# A helical minibinder for a Saccharomycetales SRPBCC domain protein

The target was an SRPBCC domain-containing protein from Saccharomycetales: MSNYSINTSIIINASPEKVREVFLDFSTYKEWSAFIQSIEPVKDNSINPGDNLNVGLSFEQEGTSITKLQPVILTNSATEFSWKGVLLSSYIFEGSHKFEFNPVQGDSNKTELVHSEQFAGALKYPLLYFIKDKTEKNFQRFNEAIKSRAETS

The starting design was a 92-residue minibinder: NLEEFLRRVEELKEKYRDLVKLSKRNFREFLRKRERNFLESGDYSEEAKKKFIEEMKEMIEAFKEFLEFIKEMYEKDLEEIIEEFEREEEEQ

Predicted starting complex, target first:
């Protein structure tokens, strides 16, 4: 078990295909999303591995401050969407942010969404120690938001 | 109240002081490991030495930028504590 990760999960009463569809419908994030306020492809709606995204994060539930990053997509498949972001430089701190849309055994109308991040860089331990609790809570906020949207649309 | 405000400010200072201390320690360990790897590589050509020096400079500069980033985070968090205290004083 890596000490340099955040792992959350949630059961969603919608199929993996539906949950992924909601996740990829970036233009609707203002209607339902929490924590991840925006995801915008940089180039012509291209979302292939190696392409960049503009991502806006809100770490404060009641604040208006948005943290912007431009990660590189690592995976975009039927069961996984992930990207890699860098804080300042890859020598210092980088994170591999992952969403897995897993089928639930015996129920094609449910998804186990696994929402995780693995950290690397010289300062992965001190920064993770500093931010882990708040970041984990924000992952959970996103998980609840996408659950609500997928189950009601 | 003033007592709670002063406690929150002190807690914030300690949190960031600890972050900086831990970060400096981990960065030094990171640099030592890269120095050891270079020394154990067996390639001491002028090209390899120049590349290693340039990489060390890049890492040190990135760490300086990190320390400045942390200072900015501290100042923002402190400003938030001050604003909350001022709001509470106006409501009282």

Two binder helices lay against a largely hydrophobic site, comprising the target helix bearing P126, L127 and F130 and neighbouring loops bearing L87, L88, I92 and L123. All structures and changes in binding described here were computed, and none was confirmed by measurement. Each step modified the working design, meaning the best one up to that point.

## The target helix and its flanks

Carrying D77->F and E83->R, the binder was predicted to bind more strongly than the starting design. Neither original side chain, both on helix 2, had held a steady contact with the target. The new F77 packed against the target's F130, I131 and K134, while R83 formed a salt bridge with its E60. On helix 1, binder L12 also reached target F130, and D18 hydrogen-bonded to target Y129. A ring on a greasy patch and a cation beside a carboxylate both made chemical sense, though their contributions could not be separated. This became the working design.

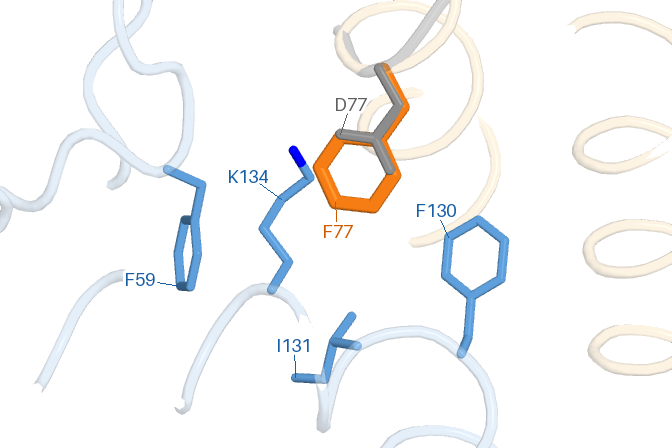
D77->F near target F59, F130, I131 and K134, with the old binder laid onto the new pose, the old side chain gray, the new one orange and target residues blue. Here and below, any dashes link polar atoms that lie close in one sampled model; some don't hold up in repeat predictions, and the text doesn't count them.

With Y16->H and M73->A introduced, the computed verdict was severe impairment. Binder Y16 had only grazed target F130, whereas M73 had packed against target I131. The variant could not be placed reliably on the target. Trimming methionine to a methyl group may have left a gap, but the more polar histidine could also have been responsible.

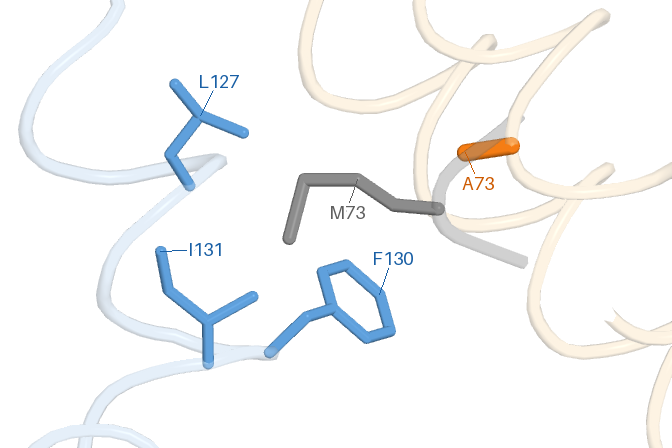
M73->A near target L127, F130 and I131.

After L22->I and F77->S, predicted binding was far looser. Binder L22 had rested on target P126 and Y129, and F77 on the patch around target F130. No convincing complex emerged. A small, polar serine presumably could not replace the ring, although isoleucine's branching may also have disturbed helix 1.

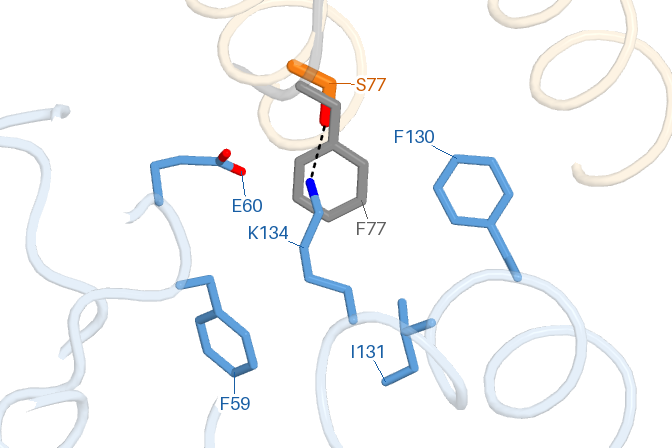
F77->S near target F59, E60, F130, I131 and K134.

## The hydrophobic loops

One would have expected the M59->T, F66->A variant, from its model, to bind much more weakly than the working design. On helix 2, M59 had met target Y91, and F66 had spanned target L88, I92, L123 and L127. Both substitutions removed nonpolar bulk, which may explain why the binder no longer settled into a dependable position.

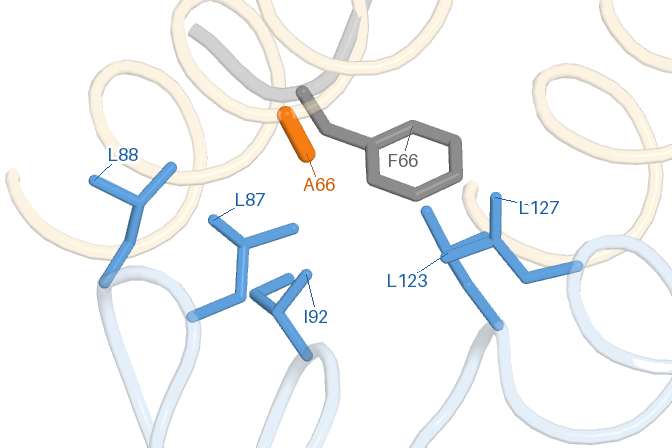
F66->A near target L87, L88, I92, L123 and L127.

Carrying F66->L and F69->Y, the binder was probably far weaker, by prediction. Binder F66 had lain among the aliphatic loop residues, with F69 on target L87, and the variant's placement was uncertain. Leucine kept the hydrophobicity but lost the flat ring, while tyrosine brought a hydroxyl toward a nonpolar surface. Either might have spoiled the fit.

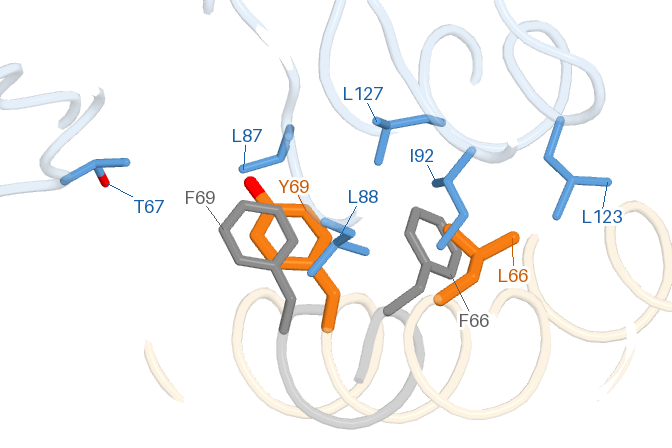
F66->L and F69->Y near target T67, L87, L88, I92, L123 and L127.

## Both sides of the site

With L19->M and K76->I introduced, the predicted verdict was improvement. On helix 1, M19 kept leucine's contacts with target P126 and F130 and added Y129, plausibly through its longer, flexible chain. On helix 2, I76 retained lysine's packing on target S65 and also met E60. Binder M73 moved from target I131 to F59, Y74 reached target F130, and F66 lost target L88. Better nonpolar packing seemed a reasonable explanation, and both substitutions entered the working design.

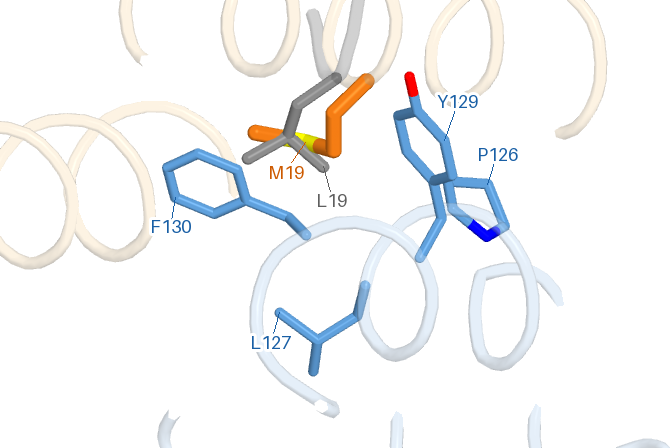
L19->M near target P126, L127, Y129 and F130.

After L12->G and F66->V, the binder was expected to hold much more loosely. Its L12 had packed on target F130, and its F66 on target L123 and L127. The model gave no trustworthy arrangement. Both replacements were smaller and less suited to a helix, so the cost may have fallen on the fold as well as the interface.

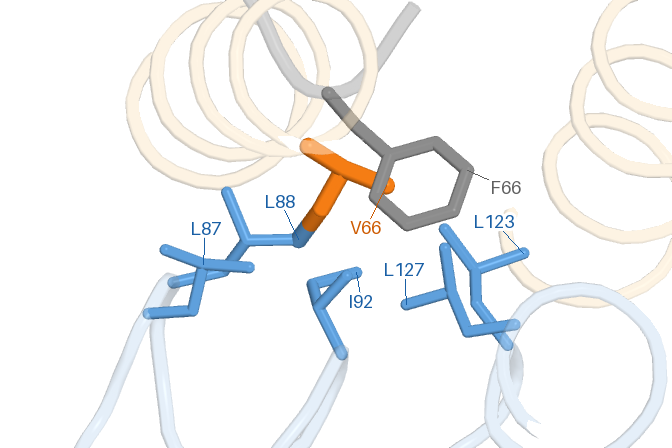
F66->V near target L87, L88, I92, L123 and L127.

The M59->F, E79->R variant was expected to bind far more weakly than the working design. Binder M59 had touched target Y91, while E79 had no lasting partner on the target. The binding mode became unclear. A rigid ring might have crowded position 59, but the old contacts did not explain so large a loss.

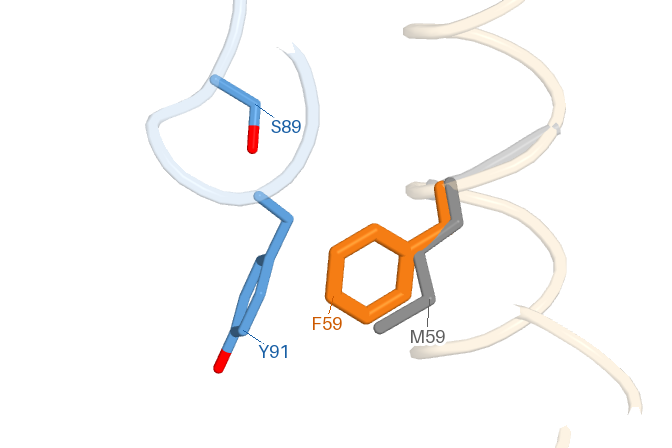
M59->F near target S89 and Y91, with the variant laid onto the earlier design's pose.

## Helix 2, from the leucine patch to K134

Carrying F66->A and E80->D, the binder was modelled as plainly weaker. Binder D80 preserved the salt bridge that glutamate had made with target K134. A66, however, only brushed target L88, I92 and L123, where phenylalanine had packed against L123 and L127. With the ion pair intact, the missing ring was the likelier cause, though that remained an inference.

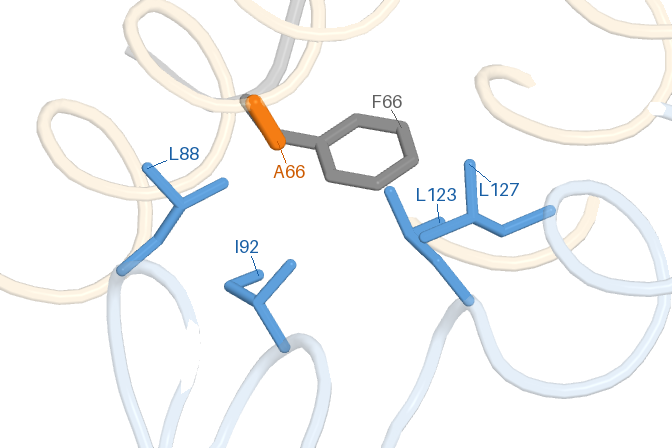
F66->A near target L88, I92, L123 and L127.

With F66->Y and Y74->R introduced, the prediction was heavy impairment. Binder F66 had contacted target L123 and L127, and Y74 had contacted target F130. No well-defined complex was obtained. Putting a hydroxyl and a charge beside these hydrophobic residues may have imposed a desolvation cost.

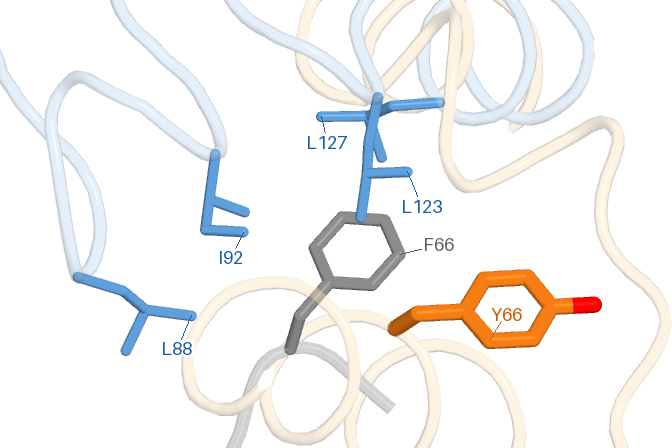
F66->Y near target L88, I92, L123 and L127, with the variant laid onto the earlier design's pose.

After E65->D and E80->A, predicted binding was about as before. Binder D65 still touched target L88, while A80 exchanged the salt bridge to target K134 for packing on E60. Binder R83 also lost its bridge to E60, and binder E84 came close to that like charge. The ion pairs therefore seemed dispensable here, perhaps offset by new packing. The working design was unchanged.

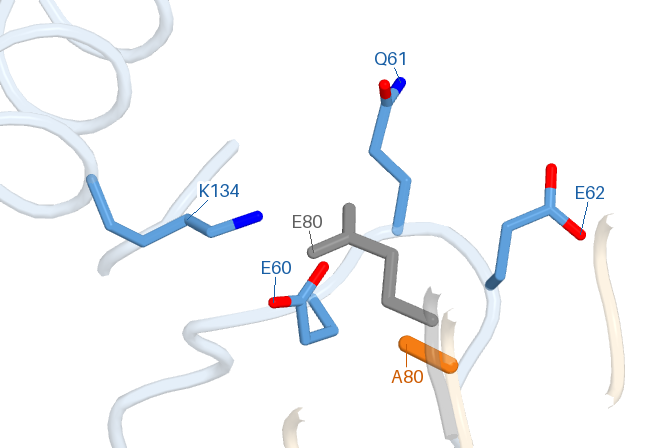
E80->A near target E60, Q61, E62 and K134.

One would have expected the F63->I, E80->Q variant to bind far more weakly, given the calculation. Binder F63 had packed on target L123, and E80 had paired with target K134. The variant had no credible position on the target. Since alanine had been tolerated at 80, lost charge alone was an unlikely explanation, leaving the missing ring or glutamine itself as suspects.

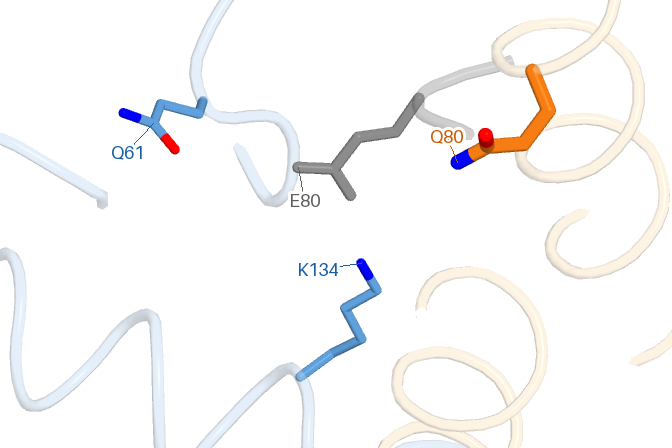
E80->Q near target Q61 and K134, with the variant laid onto the earlier design's pose.

Carrying F69->Y and E80->Q, the binder was predicted to be much weaker. Binder Y69 still packed on target L87, and Q80 touched target E60 in place of bridging to K134. These modest changes did not account for the size of the drop. Each substitution had appeared in another poor variant, but neither was tested alone.

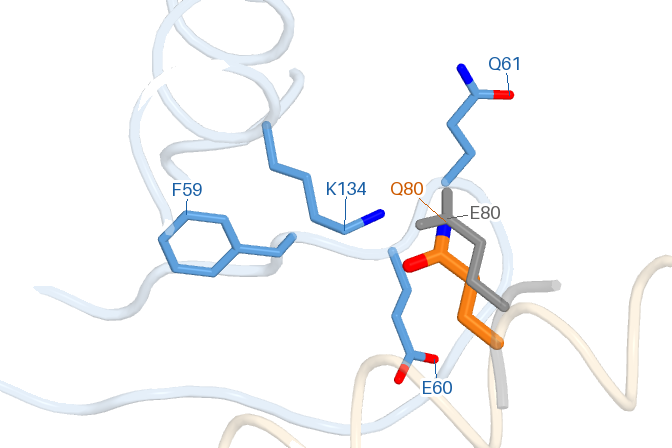
E80->Q near target F59, E60, Q61 and K134.

## Helix 1 beside Y91 and I92

With F27->Y and R34->I introduced, the computed verdict was essentially no change. Binder F27 had packed on target I92, whereas Y27 merely skimmed L123, and I34 lost arginine's contact with target Y91. Meanwhile binder N26 gained a hydrogen bond to the backbone of target A122, and binder F66 and F69 reached target L88. These gains may have balanced the losses. The pair was not carried forward.

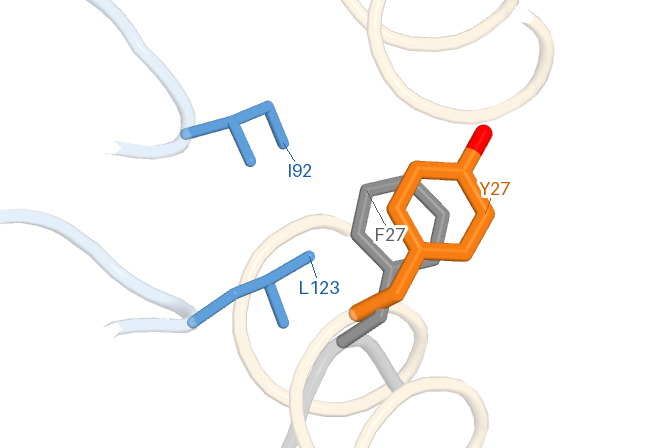
F27->Y near target I92 and L123.

## Helix 2 beside F59

After I70->V and M73->L, the binder was predicted to bind more tightly. Its V70, like the isoleucine before it, lightly touched target L127 and F130, and L73 kept methionine's contact with target F59. Binder M59 lost target Y91. The contacts offered no clear reason for the gain, although the less flexible leucine may have packed at a lower entropic cost. Both substitutions were kept.

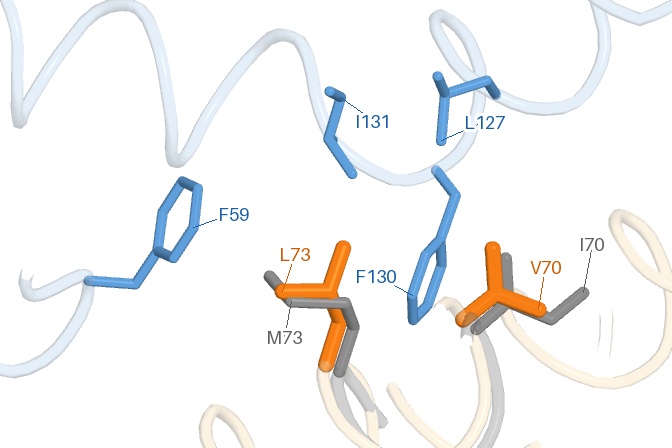
M73->L and I70->V near target F59, L127, F130 and I131.

## The assembled interface

The best design overall carried L19->M, I70->V, M73->L, K76->I, D77->F and E83->R: NLEEFLRRVEELKEKYRDMVKLSKRNFREFLRKRERNFLESGDYSEEAKKKFIEEMKEMIEAFKEFLEFVKELYEIFLEEIIREFEREEEEQ

Its modelled interface was confidently defined, and its predicted binding was far better than at the start.

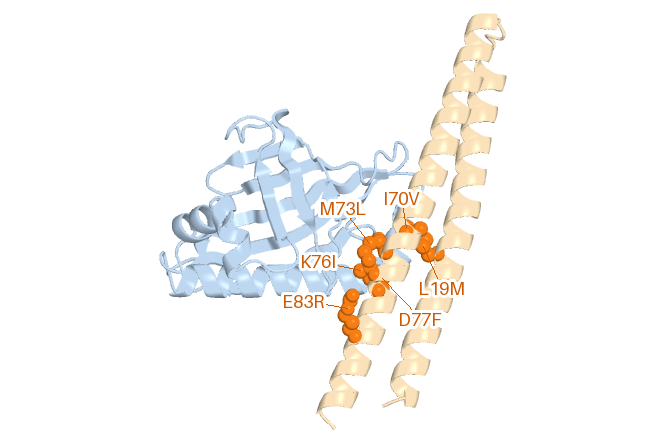
The whole final complex, with the target pale blue, the binder pale orange and side chains that differ from the start as orange spheres.

## What the target wants

The predictions favored broad nonpolar coverage of the target helix. Target F130 was surrounded by binder L12, K15, Y16, M19, Y74 and F77, with F77 also reaching target F59, I131 and K134. Medium-sized hydrophobic side chains suited binder positions 19, 22, 70, 73 and 76. Over the loops, the favored arrangement kept phenylalanine at binder 63 and 66 against target L123, and at 69 against target L87.

Polar contacts lined the rim: binder D18 and N26 hydrogen-bonded to target Y129 and the A122 backbone, while binder E80, R83 and R87 paired with target K134, E60 and E62, respectively. The bridges from 80 and 83 appeared negotiable, as did the packing at binder 27 and 34.

The predictions argued against small side chains at binder 12, 73 and 77, tyrosine at 69, glutamine at 80, and the replacements tried at 59 and 63. Because substitutions always came in pairs, these cautions remain inferences. The most consistent concerned binder F66: every variant that replaced it, whether with alanine, valine, leucine or tyrosine, was predicted to bind more weakly.